The target is a histidine kinase from Nostocales, possibly just one domain of it.

Target sequence: MQDVLALQGIQVLVVDDDADNLELITFILEQSGAIVTSVSSAEEALQLLYQTQPDLLIADVGMPRMDGYTFLRQVRALPPKQGGQVPAIALTAYAGEIDRQKALAVGFQLHIPKPIDPETLVDAIAQIIKQTNLEKP

Starting binder: PPLTPAQLARIARLRREAVRAYSRGVDEILERYSDGSPGSVAMAKRLKREALQELKERFAEIAEMQ

The two are predicted to dock like this:
Amino acid sequence: MQDVLALQGIQVLVVDDDADNLELITFILEQSGAIVTSVSSAEEALQLLYQTQPDLLIADVGMPRMDGYTFLRQVRALPPKQGGQVPAIALTAYAGEIDRQKALAVGFQLHIPKPIDPETLVDAIAQIIKQTNLEKP
Amino acid sequence: PPLTPAQLARIARLRREAVRAYSRGVDEILERYSDGSPGSVAMAKRLKREALQELKERFAEIAEMQ
């Protein structure tokens, strides 16, 4: 029995103002065993960080009113007990090196272009979670 | 028997292609029904739900290749 899914039991918070992207990402991640909470705004995501304490955050950087860079800057200002150090992946329609550097500088661990490649996304999450666990005392 | 690296790569490629086709289909639906009227919003929602169901069925077909 080789039923162990790559993301089994990993709790992911997904933030994207596009409901189609939320449904797509949720489906991909759940196929790999993740537990997904999805929200359509940065404000909702900030509120849920205290409640869900996700293992990983995925945020679209092109959100209206509060873009994903501003959003993550606010996340990183939170105390660690409130999710301030949660590992984060940026999703973007823009694959340029400047956009990647901006995401990393704000505190994203990785920058992934749309449209989503399912195996790239799943592998990236697994890698980040593995690395995070190795860095925890 | 376990899948070979070539079989795994094919499954990954088929899943990637399926997601890209879904994404293109959603883009086309949103362009066609972009006027904001209640009728267009309802039609786009229905067609997007159908597109996602087709994607899920395609993933199930790909899983049967294992």

Everything said here about binding, structures and outcomes alike, comes from computational prediction rather than measurement.

## Step 1: position 26

Q: Does p.Val26Thr in the binder help or hurt?

A: Neither, by prediction. Val26 sits in the binder's first helix with no lasting hold on the target, and the similarly sized threonine gains none with its hydroxyl. The starting design remains the incumbent, our best so far.

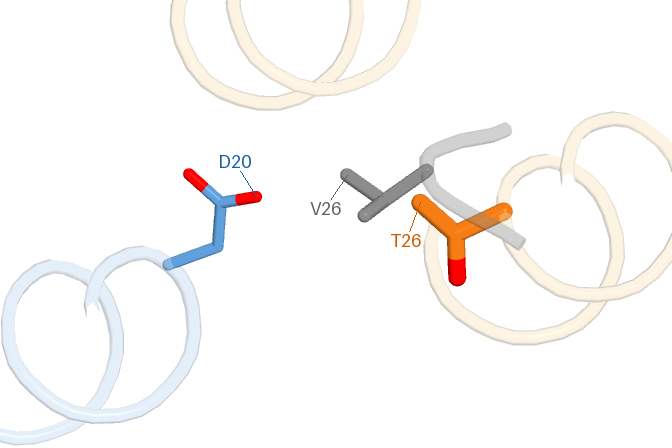
The p.Val26Thr swap beside target Asp20, with the old side chain gray, the new one orange and target residues blue. The close-ups each come from a single predicted structure, whose polar contacts are dashed; only those that persist from model to model count as bonds in the text.

## Step 2: positions 19 and 55

Q: Do p.Val19Ile and p.Leu55Tyr together favour or disfavour binding?

A: They strongly disfavour predicted binding. In the first helix, Val19 rests on target Pro118, and isoleucine also reaches target Glu119. In the second, Leu55 grazes target Leu24, whereas tyrosine leans on target Phe27. The binder adopts a different pose, perhaps to accommodate the extra bulk. Both swaps are dropped.

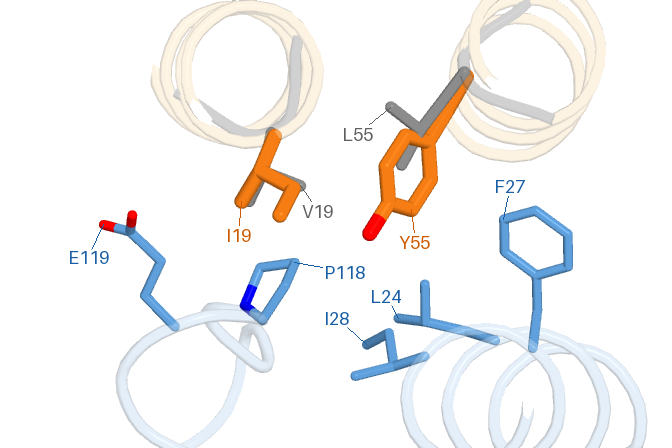
The p.Val19Ile and p.Leu55Tyr swaps near target Leu24, Phe27 and Pro118, with the old binder laid onto the new pose.

## Step 3: positions 19 and 55 again

Q: Do p.Val19Leu and p.Leu55Ala compromise binding relative to the incumbent?

A: Yes, badly, in the model. Leu19 keeps target Pro118 and adds Phe27, Ile28 and Gln31, while Ala55 trades a light touch on target Leu24 for Phe27. The pose is again different, so these contacts belong to another, less favourable arrangement. Val19 and Leu55 stay.

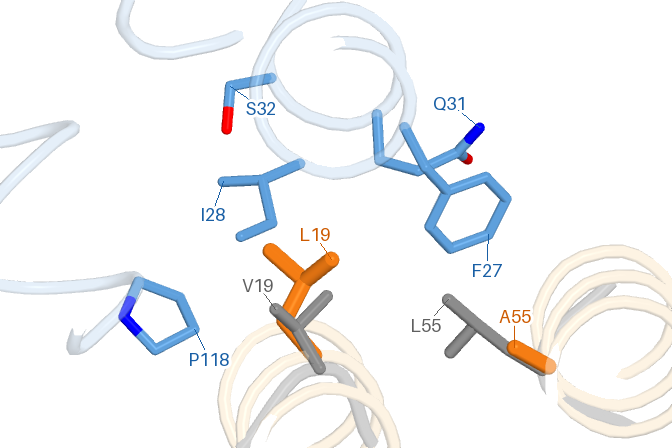
The p.Val19Leu and p.Leu55Ala swaps near target Phe27, Ile28, Gln31 and Pro118, with the old binder laid onto the new pose.

## Step 4: position 20

Q: Does p.Arg20Glu reduce the binder's affinity for the target?

A: No, predicted affinity seems steady. Arg20, in the first helix, lies against Pro115 in a target loop, which the shorter glutamate only brushes. Neither that contact nor the positive charge appears to matter much in this design. The incumbent keeps arginine.

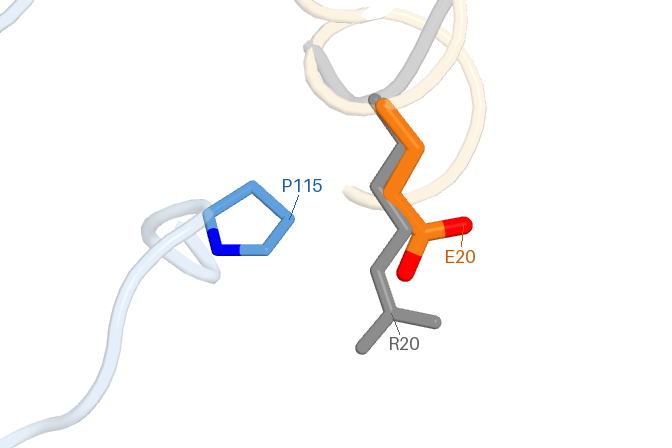
The p.Arg20Glu swap beside target Pro115.

## Step 5: positions 8 and 23

Q: Do p.Leu8Arg and p.Ser23Glu help or hurt?

A: They help, according to the prediction. Both are in the first helix, where position 8 stays clear of the target. Ser23 only skims target Pro115, but glutamate is long enough to lay its carbon stem against target Leu24. The binder's Arg20 also gains a hydrogen bond to the backbone of target Ile116. Position 23 is the likelier contributor, though it is not tested alone. Both swaps enter the new incumbent.

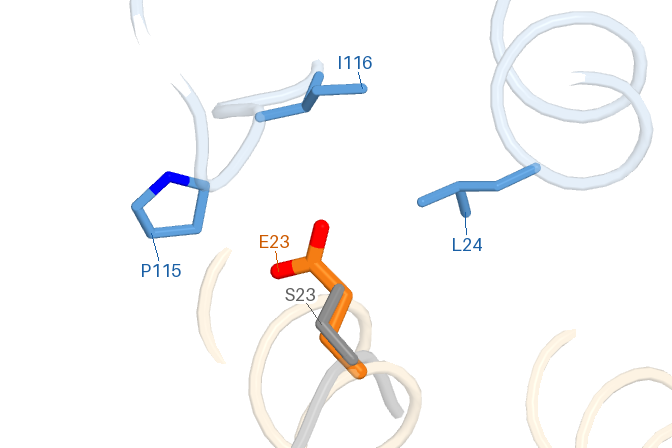
The p.Ser23Glu swap with target Leu24, Pro115 and Ile116.

## Step 6: positions 20 and 59

Q: Do p.Arg20Tyr and p.Phe59His favour or disfavour binding?

A: They are computed to disfavour it heavily. Tyr20 still meets target Pro115 but loses arginine's hydrogen bond to the Ile116 backbone. In the second helix, His59 still touches target Phe27, though with a smaller, more polar ring than phenylalanine's. Either change could be responsible, and neither is kept.

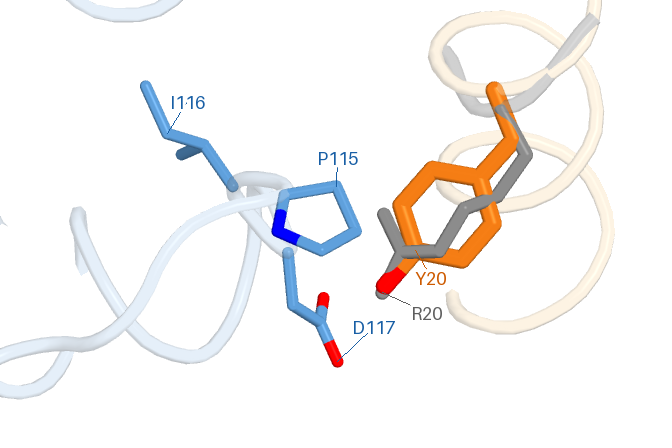
The p.Arg20Tyr swap beside target Pro115, Ile116 and Asp117.

## Step 7: position 15

Q: Does p.Arg15Glu compromise binding relative to the incumbent?

A: No, it roughly matches it in the prediction. Arg15, in the first helix, forms a salt bridge with target Glu119. Glutamate gives that up and merely grazes target Pro118. The bridge looks dispensable, perhaps because water competes well for such charged pairs. With no gain, Arg15 stays.

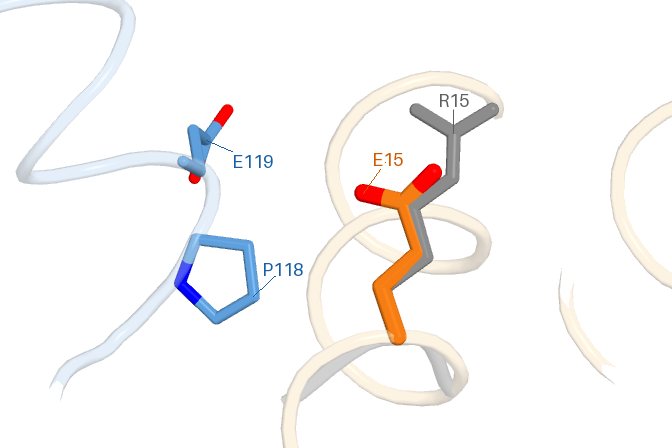
The p.Arg15Glu swap near target Pro118 and Glu119.

## Step 8: position 56

Q: Does p.Lys56Leu reduce the binder's affinity?

A: Yes, modelled affinity seems to fall sharply. Lys56, in the second helix, lies against target Phe27. Leucine touches both Phe27 and Glu23 on the target, and the pose shifts.

The binder's Arg15 now meets target Pro118, Leu52 meets target Asp20, and Lys48 bridges to target Asp18. However, Val19 leaves target Leu24, Lys48 no longer nestles against target Asp20, and Arg20 loses its backbone hydrogen bond. Lysine's slender, charged side chain may suit a spot near an acidic residue better than branched, oily leucine does. It is retained.

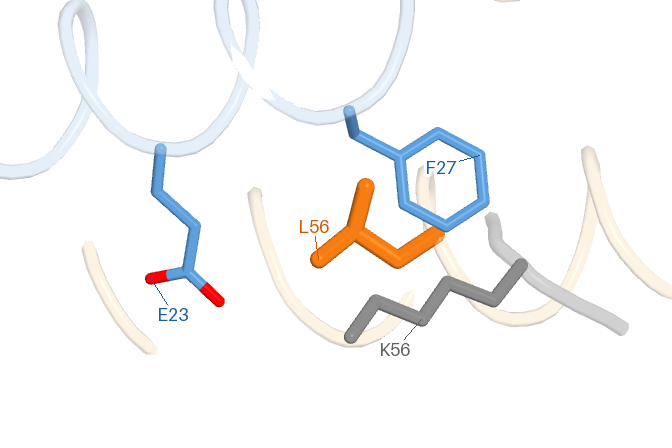
The p.Lys56Leu swap with target Glu23 and Phe27.

## Step 9: positions 30 and 55

Q: Do p.Leu30Met and p.Leu55Ala help or hurt?

A: They hurt predicted binding a great deal. Leu30, in the first helix, has a faint contact with target Asp20 that methionine loses. Leu55 sits against target Phe27 in this incumbent, and alanine falls short of it. That lost hydrophobic contact is a plausible cause, though the swaps are not separated. Both are discarded.

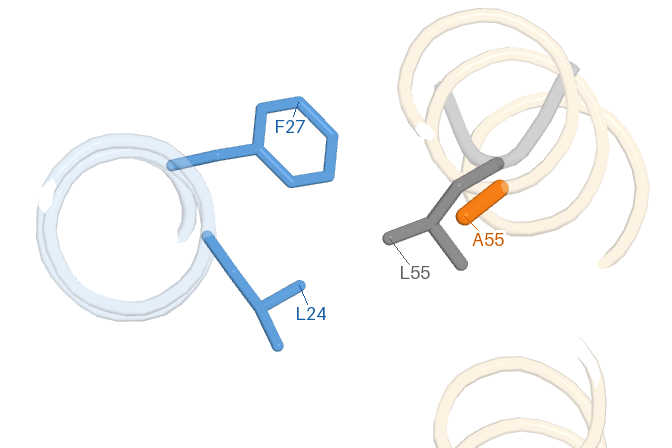
The p.Leu55Ala swap near target Leu24 and Phe27.

## Step 10: positions 15 and 23

Q: Do p.Arg15Ile and p.Glu23Ala favour or disfavour binding?

A: They strongly disfavour it in the model. The incumbent's Arg15 pairs with target Glu119, and its Glu23 rests on target Leu24. The variant cannot be placed on the target reliably, so its contacts are unknown. Since step 7 tolerates losing the salt bridge, suspicion falls on shortening residue 23, but isoleucine could bring problems of its own. The incumbent stands.

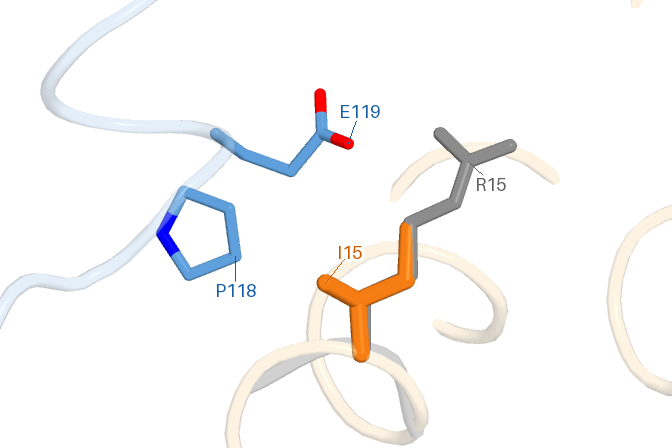
The p.Arg15Ile swap near target Pro118 and Glu119, with the variant laid onto the earlier design's pose.

## Step 11: positions 2 and 15

Q: Do p.Pro2Phe and p.Arg15Phe compromise binding relative to the incumbent?

A: Yes, they are predicted to compromise it. Pro2, in the binder's opening loop, brushes target Met1, and phenylalanine there makes no lasting contact. Phe15 gives up the bridge to target Glu119 and just skims Pro118. Glutamate does the same without penalty, so the contacts do not explain the decline. Neither swap is kept.

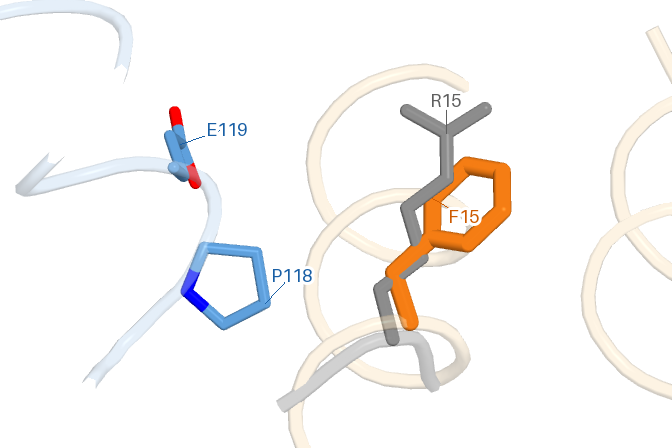
The p.Arg15Phe swap near target Pro118 and Glu119.

## Step 12: positions 30 and 53

Q: Do p.Leu30Arg and p.Gln53Glu reduce the binder's affinity?

A: No, computed affinity seems to increase. Where Leu30 hardly reaches target Asp20, arginine lies against it and forms salt bridges with both Asp18 and Asp20. A long, positive side chain is a natural partner for this acidic patch. Position 53, in the second helix, stays off the target before and after. Arg30 probably drives the gain, although an indirect effect of Glu53 cannot be excluded. Both carry forward.

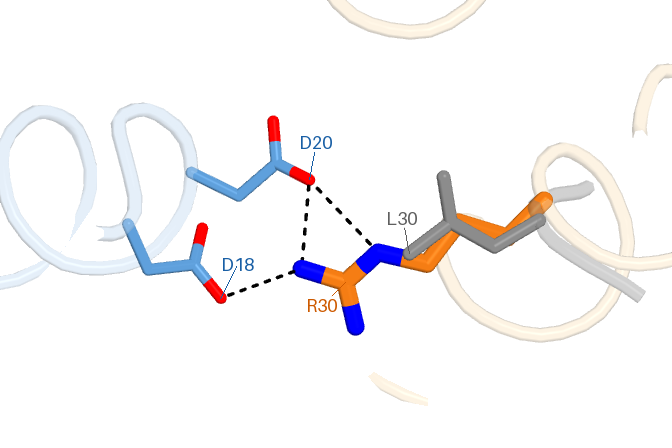
The p.Leu30Arg swap with target Asp18 and Asp20.

## Step 13: positions 16 and 52

Q: Do p.Arg16Ala and p.Leu52Val help or hurt?

A: The prediction says they hurt severely. Arg16, in the first helix, lies against target Asp117 and forms a salt bridge with it. Alanine only grazes target Asp117 and Pro118. Position 52, in the second helix, touches target Glu23 as either leucine or valine. The binder's Arg20 also lets go of target Pro115 and Ile116, suggesting that Arg16 helps hold the helix against this loop, though valine may share the blame. Both swaps are dropped.

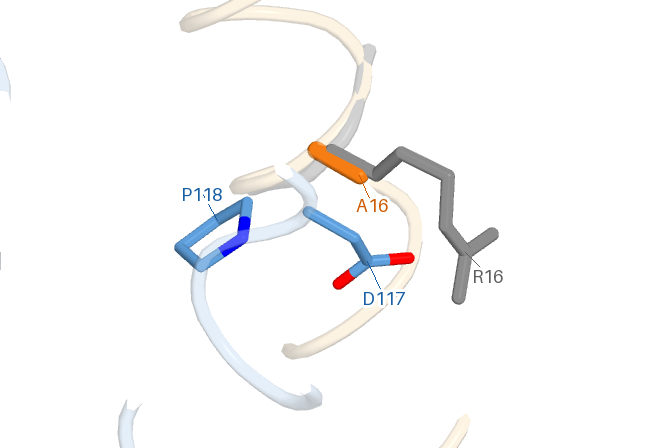
The p.Arg16Ala swap beside target Asp117 and Pro118.

## Step 14: position 55

Q: Does p.Leu55Lys favour or disfavour binding?

A: It greatly disfavours modelled binding. Leucine rests on target Phe27, while lysine touches both Leu24 and Phe27. This brings a charge to a hydrophobic patch, which is probably costly, and the binder's Arg20 loses its hydrogen bond to target Ile116. Together with the tyrosine and alanine variants, this suggests that both size and oiliness matter here. Leu55 stays.

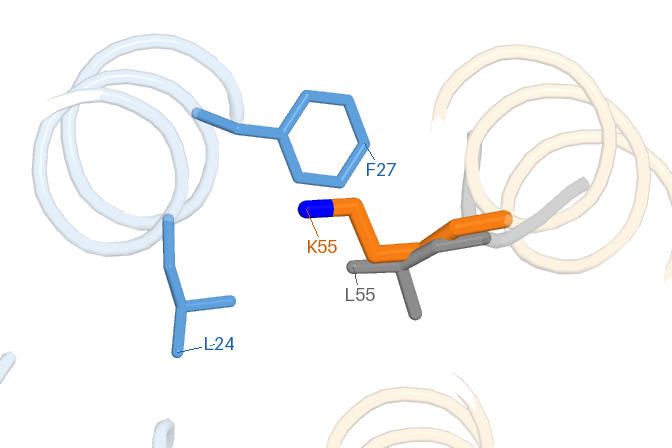
The p.Leu55Lys swap with target Leu24 and Phe27.

## Step 15: position 59

Q: Does p.Phe59Tyr compromise binding relative to the incumbent?

A: No, it is a predicted improvement. Tyrosine preserves the contact with target Phe27 and extends to Gln31. Elsewhere, the binder's Arg15 settles against target Glu119, and Leu52 picks up target Phe27. Unlike histidine, tyrosine keeps the full six-membered ring, and its hydroxyl plausibly suits the polar glutamine beside it. This single swap joins the incumbent.

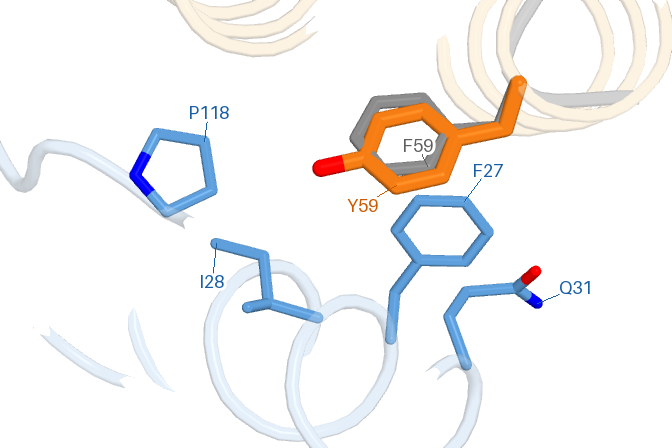
The p.Phe59Tyr swap with target Phe27, Ile28, Gln31 and Pro118.

## Step 16: position 52

Q: Does p.Leu52Lys reduce the binder's affinity?

A: No, expected affinity seems unchanged. Lysine retains leucine's contacts with target Glu23 and Phe27 and adds a salt bridge to that glutamate. The cost of pulling charges out of water may offset the new pairing. Leu52 remains.

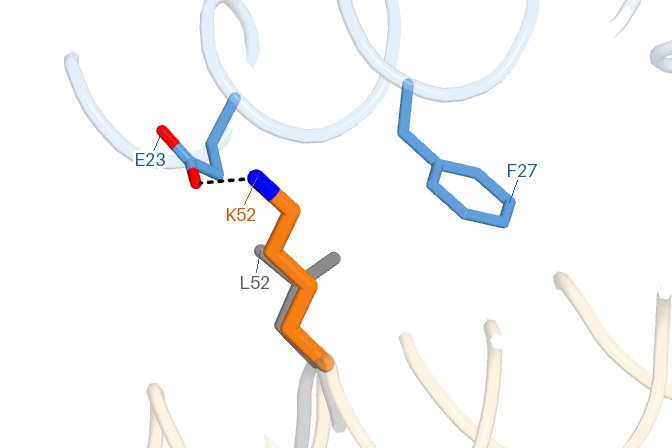
The p.Leu52Lys swap with target Glu23 and Phe27.

## What this target wants

The best design is the one from step 15, carrying p.Leu8Arg, p.Ser23Glu, p.Leu30Arg, p.Gln53Glu and p.Phe59Tyr. It is predicted to bind far better than the start, with a confidently modelled interface.

Final binder: PPLTPAQRARIARLRREAVRAYERGVDEIRERYSDGSPGSVAMAKRLKREALEELKERYAEIAEMQ

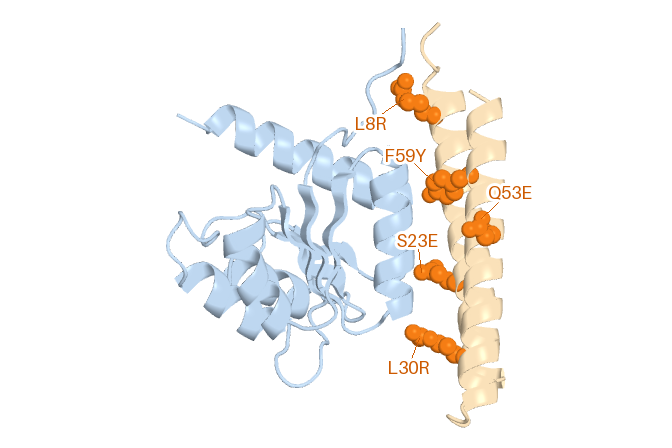
The final complex, with the target pale blue, the binder pale orange and the side chains that differ from the start as orange spheres.

The predictions favour a hydrophobic centre over target Leu24, Phe27 and Pro118. The binder's Val19, Tyr22 and Glu23 cover Leu24, with Val19 also on Pro118. Its Leu52, Leu55, Lys56 and Tyr59 surround Phe27. The preferred choices are a compact valine at 19, a side chain long enough to reach at 23, leucine at 55, lysine at 56 and tyrosine at 59.

Around that centre, they favour positive side chains facing the target's aspartates: Arg30 at Asp18 and Asp20, Lys48 at Asp20, and Arg16 at Asp117. The binder's Arg20 hydrogen-bonds to the backbone of target Pro115 and Ile116, and losing the Ile116 bond accompanies several large setbacks. The evidence for positions 16, 19, 23 and 30 comes from paired swaps, and Tyr22 and Lys48 are never varied.

The models argue against a charge at 55, leucine at 56 and swaps that push the binder into another pose, however many contacts they add. Nor does every salt bridge pay: removing one at 15 or adding one at 52 leaves predicted binding about the same.